Student: A tyrosine on one strand of the target, the toxin-like protein of Paenibacillus larvae, meets three side chains of our starting nanobody.

The target is: MKKFLKSICITMTLAVALSTTALASEAGPNLKATYENSEIERQQSSVEFGQIANTEGGISARSYETMATGESLIYKTPAVTPTLIGTGSTTPKNWKYSTTAQNGLFLFNGGWVGKAIGQKGLGTPGKSSSASSIIYTPGIWRSITNHSVAYSFRIFYAESAKNL

The nanobody is: QVQLQESGGGLVQPGGSLRLSCAASGSVSDIVEMGWYRQAPGKQRELVAAIVEGIGTLYADSVKGRFTISRDNAKNTVYLQMNSLKPEDTAVYYCTAFLRSTTKFYWGQGTQVTVSS

Co-folded model of the target and the binder:
């Protein structure tokens, strides 16, 4: 189970990375929630990401805007036998943008071990949501969501996370 | 903050039906979960049914197939259709909402459901 769930998380991250093999060159600020050991420890429960040129000022006026917000939540239901719920969402800043979200719940055991994974949410276009749940057991838990936003043959990725 | 207004409780015979309603007002765009919890005298509070952004519906095993939760997003109202009621369904039913920004559950005042002859 642990190795399989870790493989699912690696596969999910790799599948998102494979979606970026269309190598569109995007300039400007891009908030990246990257999986590195030190990056994971700094949990960002809400991230802005993606980059699109603002052409409202004409062709010679260049400015850039972020395209979406990704968010992760985690909580226990208020019952004696709680359900642990992780949720994630990707909210586009423009109704034309397509988004994805996929949430998972992870338990710390010498490292983060995936225990539940939600269905991938799609917004084609629009907001996407994903959530996962499991019967709560005591421990150090984290909700992690992989996000994407796409428009005009460009796609951007981010991660958000929140500890219980 | 949200305010939750419950309605629809009452006394019903075994095998009967009731429909509970809970209207939310205030910071309704901030709601991640809405649902129903119940507490019978001398018993611990338990989940009955909930709608969770990204999952859909959750049900306690004891009510699956008998109860149906639904939501009218335009009215920010959740409904609990309770069919085939049994005496063990007798409890105070509480509407709840979980808000993203506060990460807290908010509670209605509760409505009594009594199933007896």
């Amino acid at each position: 189970m642990k190795k399989f769930l870790k493989s699912i998380c690696i596969t999910m991250t790799l599948a998102v990375a494979l979606s970026t093999t269309a190598l569109a060159s995007e300039a400007g600020p891009n908030l990246k929630a990257t999986y590195e050991n030190s990056e994971i420890e700094r949990q960002q429960s809400s991230v802005e990401f993606g980059q699109i040129a603002n052409t409202e000022g004409g062709i010679s006026a260049r400015s850039y805007e972020t395209m979406a917000t990704g968010e992760s939540l985690i909580y226990k239901t208020p019952a004696v036998t709680p359900t642990l719920i992780g949720t994630g969402s990707t909210t586009p800043k423009n109704w034309k943008y397509s988004t994805t979200a996929q949430n998972g719940l992870f338990l710390f055991n010498g490292g983060w071990v995936g225990k539940a994974i939600g269905q991938k949410g799609l917004g084609t276009p629009g907001k996407s949501s994903s959530a996962s749940s499991i019967i709560y057991t005591p421990g150090i838990w984290r909700s992690i969501t992989n996000h994407s936003v796409a428009y005009s043959f460009r796609i951007f990725y981010a991660e958000s996370a929140k500890n219980l | 903050q949200v305010q939750l207004q419950e309605s629809g409780g009452g006394l019903v015979q075994p095998g009967g039906s009731l429909r509970l309603s809970c209207a939310a007002s205030g910071s309704v765009s901030d709601i991640v979960e809405m649902g129903w919890y119940r507490q019978a005298p001398g018993k611990q509070r338990e989940l009955v049914a909930a709608i969770v952004e990204g999952i859909g519906t959750l049900y306690a095993d004891s009510v699956k197939g008998r109860f149906t939760i639904s939501r009218d997003n335009a009215k920010n109202t959740v409904y609990l259709q309770m069919n085939s009621l049994k005496p063990e369904d007798t409890a105070v039913y509480y509407c709840t909402a979980f808000l993203r920004s506060t990460t807290k559950f908010y509670w209605g005042q509760g409505t009594q459901v009594t199933v007896s002859s």

Tutor: That is target Y75, touched by binder E33, F98 and F105, numbering each chain sequentially rather than by an antibody scheme. All structures and binding effects here are computed, not measured, and may be mistaken.

Student: Binder V52 in CDR2 rests on target I85. R100 in CDR3 forms a salt bridge with target E71, touches L73 and lies near the like-charged K127. Suppose I say V52G with R100G would impair recognition. True?

Tutor: True, predicted recognition is badly impaired. No reliable binding arrangement emerges, perhaps because the glycines remove both packing and a charge pair.

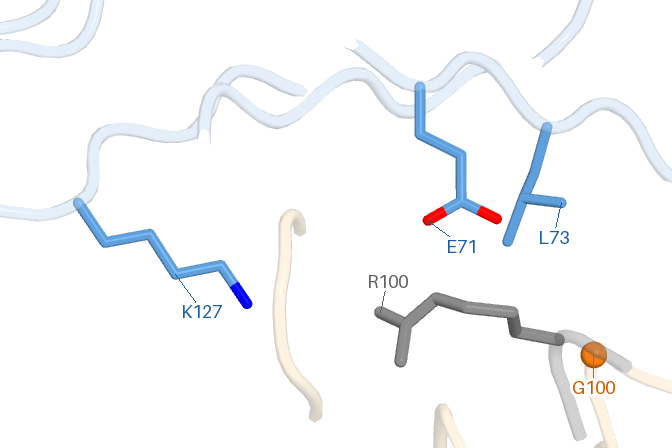
R100G near target E71, L73 and K127, with the old side chain gray, the new residue orange and target residues blue. Throughout, dashed lines are the polar contacts of just the one model drawn; some don't hold up in repeat predictions, and the text doesn't count them.

Student: Binder V32 in CDR1 touches target L73, and F105 in CDR3 lies against target Y75, T77 and P78. Is V32G with F105W likely to strengthen binding?

Tutor: No, it probably weakens it greatly, and the nanobody cannot be placed with confidence. Glycine may give up useful packing, or tryptophan may be too bulky.

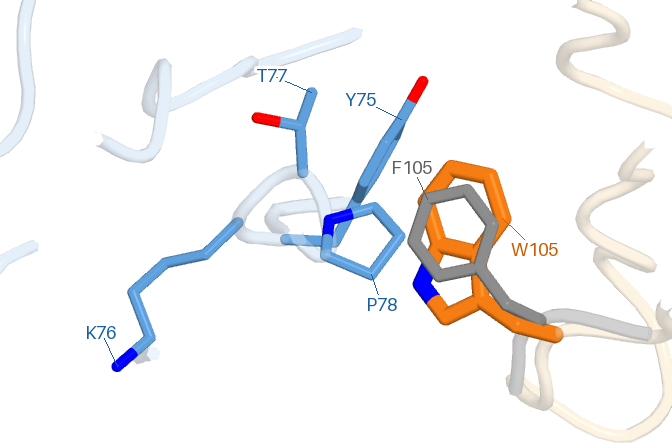
F105W overlaid on the earlier pose, beside target Y75, T77 and P78.

Student: Binder I55 in CDR2 sits on target A131, while T103 in CDR3 grazes target K162. Judge I55F with T103M: does binding drop?

Tutor: No, predicted binding climbs, and this becomes the running best. F55 covers target A131, S132 and S133, while M103 brushes L73, I74, Y75 and K162. Broader packing may outweigh the lost hydrogen bond from binder E53 to target S129, though neither substitution can be credited alone.

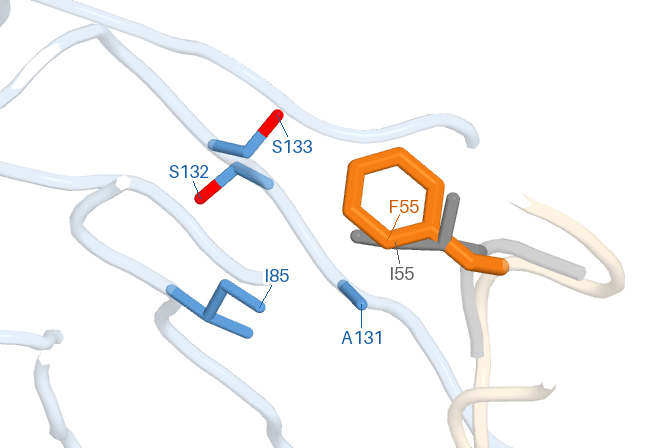
I55F beside target A131, S132 and S133.

Student: Binder E33 in CDR1 presses against target Y75 and hydrogen-bonds to it, and M103 has those light contacts. My claim is that E33T with M103L would impair recognition. True?

Tutor: True, and severely in the prediction, which offers no trustworthy complex. Threonine may be too short to reach the tyrosine, although the leucine could contribute.

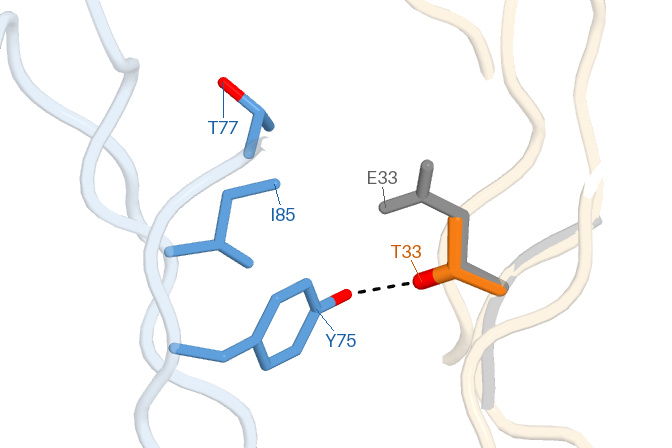
E33T with target Y75, T77 and I85.

Student: Binder V52 touches target I85, and F55 spans target A131 to S133. Is V52M with F55I likely to strengthen binding?

Tutor: No, it probably weakens it sharply, leaving no dependable contacts to inspect. Isoleucine at 55 is accommodated in the starting design, so suspicion falls on the longer methionine at 52.

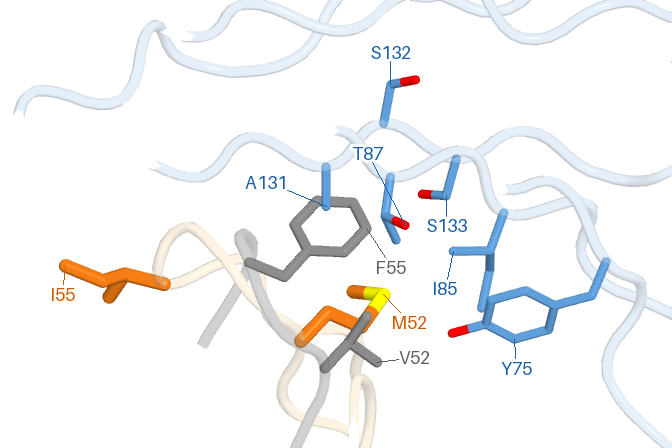
F55I and V52M near target I85, T87, A131 and S133.

Student: Binder F98 in CDR3 leans on target Y75, and F105 on Y75, T77 and P78. Judge F98Y with F105L: does binding drop?

Tutor: Yes, modelled binding drops steeply, and the docking is uncertain. The added hydroxyl may fit poorly at 98, or leucine may fail to replace the flat ring at 105.

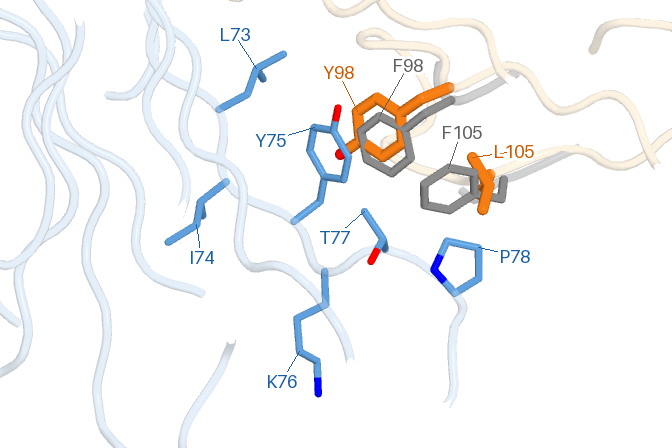
F105L and F98Y overlaid on the earlier pose, along target L73 to P78.

Student: Binder R100 pairs with target E71 and touches L73, while F105 still covers Y75, T77 and P78. R100V with F105L would impair recognition: true?

Tutor: True, a large loss is predicted, with no convincing placement. Valine cannot form the salt bridge and leucine lacks the ring, so either could be responsible.

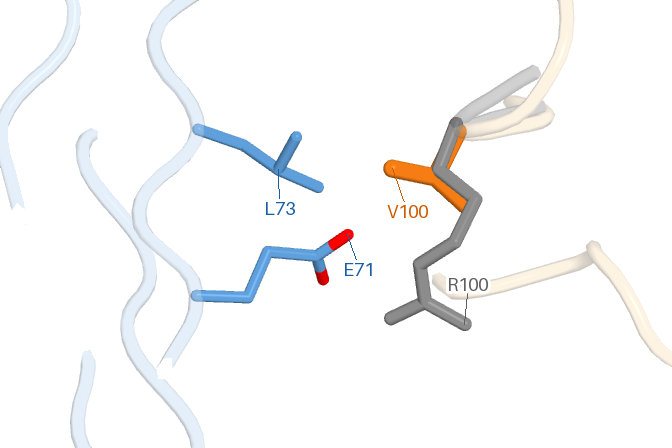
R100V overlaid on the earlier pose, near target E71 and L73.

Student: Binder F98 and F105 both meet target Y75. Is F98M with F105I likely to strengthen binding?

Tutor: No, it probably weakens it a great deal, and no clear binding mode appears. Both replacements are hydrophobic, which suggests this patch needs a particular shape as well as a greasy surface.

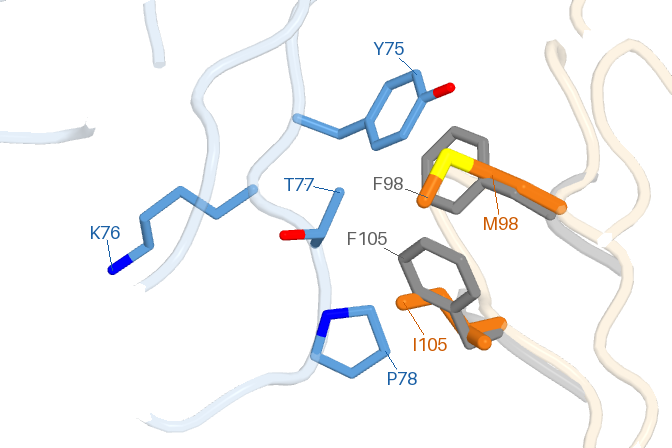
F105I and F98M overlaid on the earlier pose, beside target Y75 to P78.

Student: Binder F55 lies over target A131 to S133, and F98 against target Y75. Judge F55L with F98V: does binding drop?

Tutor: Yes, it is expected to drop heavily, and the geometry is unreliable. Position 55 can hold a nonaromatic residue, so shrinking 98 is the likelier cause.

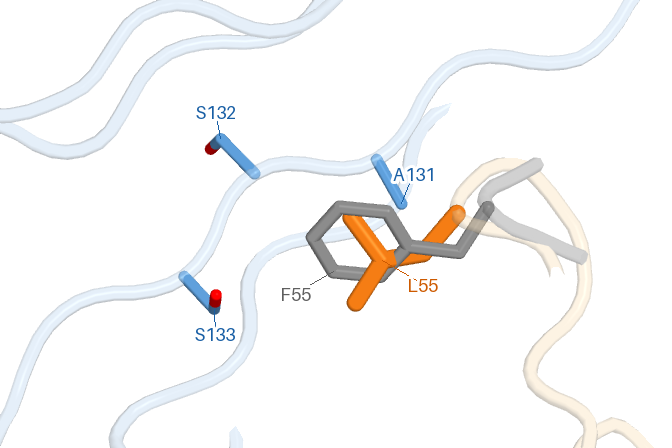
F55L overlaid on the earlier pose, near target A131, S132 and S133.

Student: Take binder F55 on that same patch, and F105 on target Y75, T77 and P78. I propose that F55V with F105Y would impair recognition. True?

Tutor: Not true; predicted recognition improves, and both join the running best. Y105 keeps all three partners, while V55 touches only target A131. Binder L58 gains packing against target I85, and R100 loses its contact with target L73. Keeping the ring while letting CDR2 resettle may help, but the two effects cannot be separated.

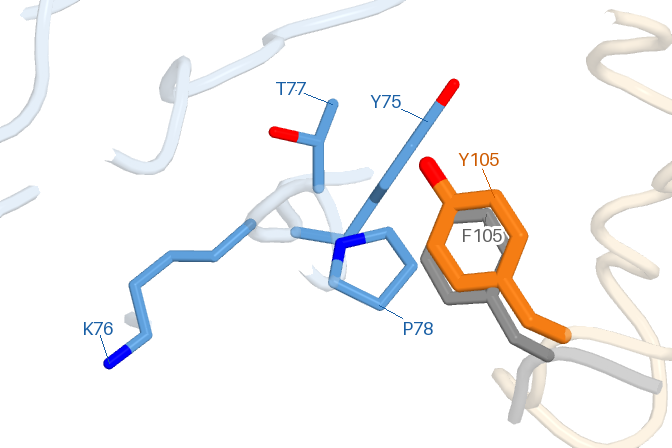
F105Y beside target Y75, T77 and P78.

Student: Binder G54 in CDR2 just grazes target S129, and R100 pairs with target E71 near K127. Is G54N with R100W likely to strengthen binding?

Tutor: No, it probably weakens it drastically, with no credible complex. Losing the salt bridge is a plausible cause, as in the other designs lacking R100, though each carries a second substitution.

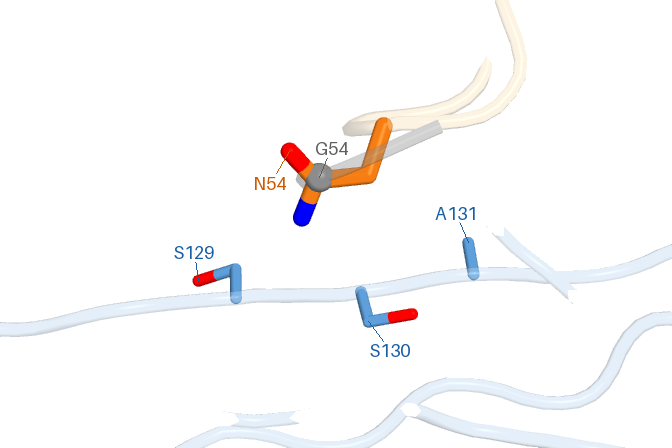
G54N near target S129, S130 and A131.

Student: Binder E53 in CDR2 forms a salt bridge with target K127, next to G54 by target S129. Judge E53T with G54Q: does binding drop?

Tutor: Yes, computed binding drops a long way. T53 makes no lasting contact, and Q54 only skims target K127 and S129. The loop seems to surrender a charge pair for little in return.

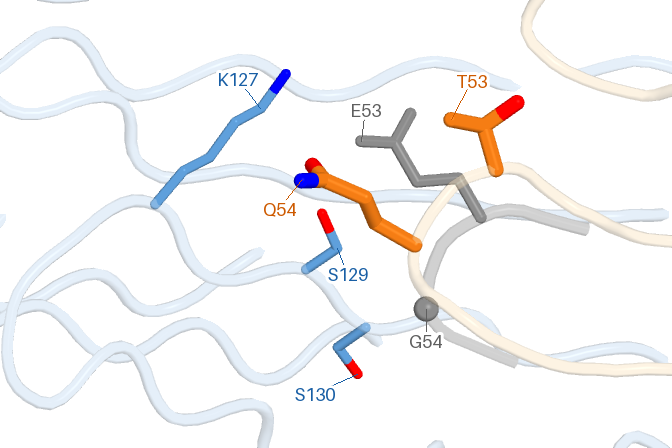
E53T and G54Q with target K127, S129 and S130.

Student: Again binder E53 pairs with target K127, and G54 brushes S129. Would it be true that E53Y with G54T impairs recognition?

Tutor: True, it is predicted to suffer greatly. The nanobody's position is unresolved, so I can only infer that the glutamate is missed or the bulkier pair suits the loop poorly.

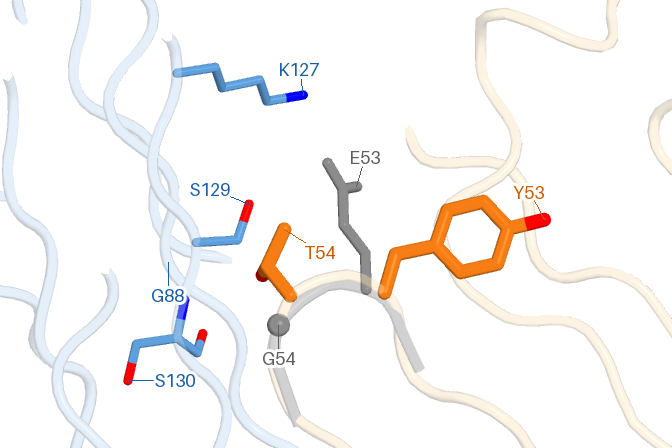
E53Y and G54T overlaid on the earlier pose, near target G88, K127 and S129.

Student: Binder G54 has that faint contact with target S129, and G56, also in CDR2, has no consistent partner. Is G54D with G56S likely to strengthen binding?

Tutor: Yes, likely, and this becomes the running best. D54 has no stable contact, and S56 only grazes target A131. Binder E53 trades its salt bridge with target K127 for packing against T87 and S129. Replacing two glycines may reshape or stiffen the loop, but the contacts do not clearly explain the gain.

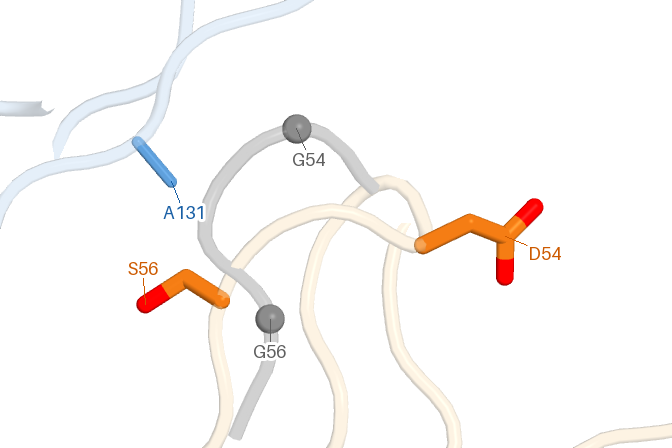
G54D and G56S near target A131, with the old binder overlaid on the new pose.

Student: Binder F98 meets target Y75, and Y105 meets Y75, T77 and P78. Judge F98L with Y105F: does binding drop?

Tutor: Yes, predicted binding drops. Both positions keep their partners, and binder E33 and M103 even gain packing against target Y75, with M103 also settling on L73. The contacts leave this loss unexplained.

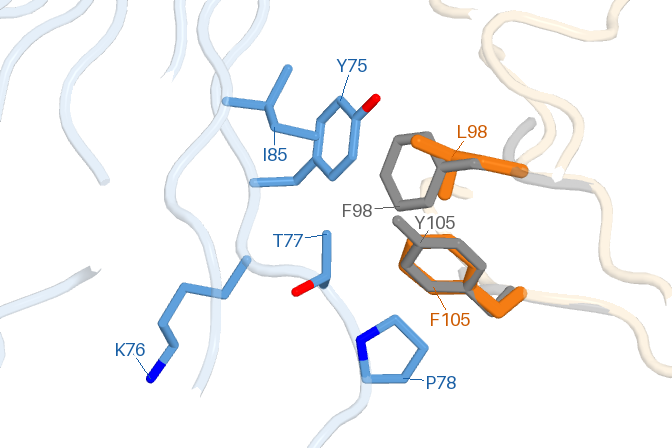
Y105F and F98L beside target Y75, T77, P78 and I85.

Student: Binder V32 touches target L73, and V52 now touches target I85 and A131. V32I with V52I would impair recognition: true?

Tutor: Not true; predicted recognition stays about steady, and the running best keeps its valines. I32 meets target Y75 instead of L73, while I52 keeps both partners. Slightly larger branched side chains seem tolerated without adding anything.

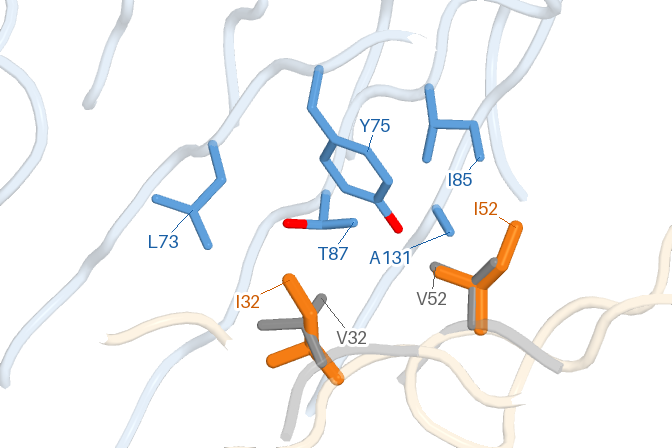
V52I and V32I among target L73, Y75, I85 and A131.

Student: Which design comes out best overall?

Tutor: The one carrying G54D, I55V, G56S, T103M and F105Y. It is predicted to bind far better than the start, with a confidently modelled interface.

Its sequence is: QVQLQESGGGLVQPGGSLRLSCAASGSVSDIVEMGWYRQAPGKQRELVAAIVEDVSTLYADSVKGRFTISRDNAKNTVYLQMNSLKPEDTAVYYCTAFLRSTMKYYWGQGTQVTVSS

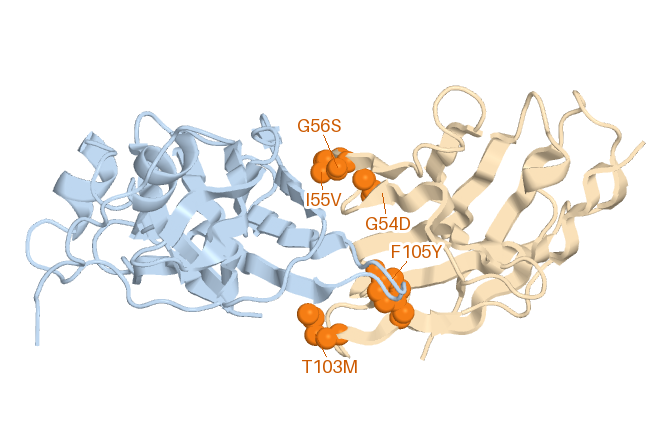
The whole final complex, with the target pale blue, the binder pale orange and side chains that differ from the start as orange spheres.

Student: So what does this target want from a binder?

Tutor: The predictions favor aromatic rings around target Y75 and P78. Binder F98 and Y105 meet the tyrosine while E33 hydrogen-bonds to it, and Y105 joins framework Y37 and W107 against the proline. Framework R45 hydrogen-bonds to that proline's backbone, and Q44 rests on target V80.

They also favor arginine at binder 100 opposite target E71, and compact hydrophobic side chains at 32 and 52, against target L73 and I85, with binder L58 sharing the latter. In CDR2, the preferred combination is E53, D54, V55 and S56, with E53 ending up against target T87 and S129, and V55 against S129 and S130.

Because the substitutions come in pairs, the warnings are inferences. The predictions argue against losing the rings at binder 98 and 105, replacing E33, E53 or R100, and straying from small branched side chains at 32 and 52.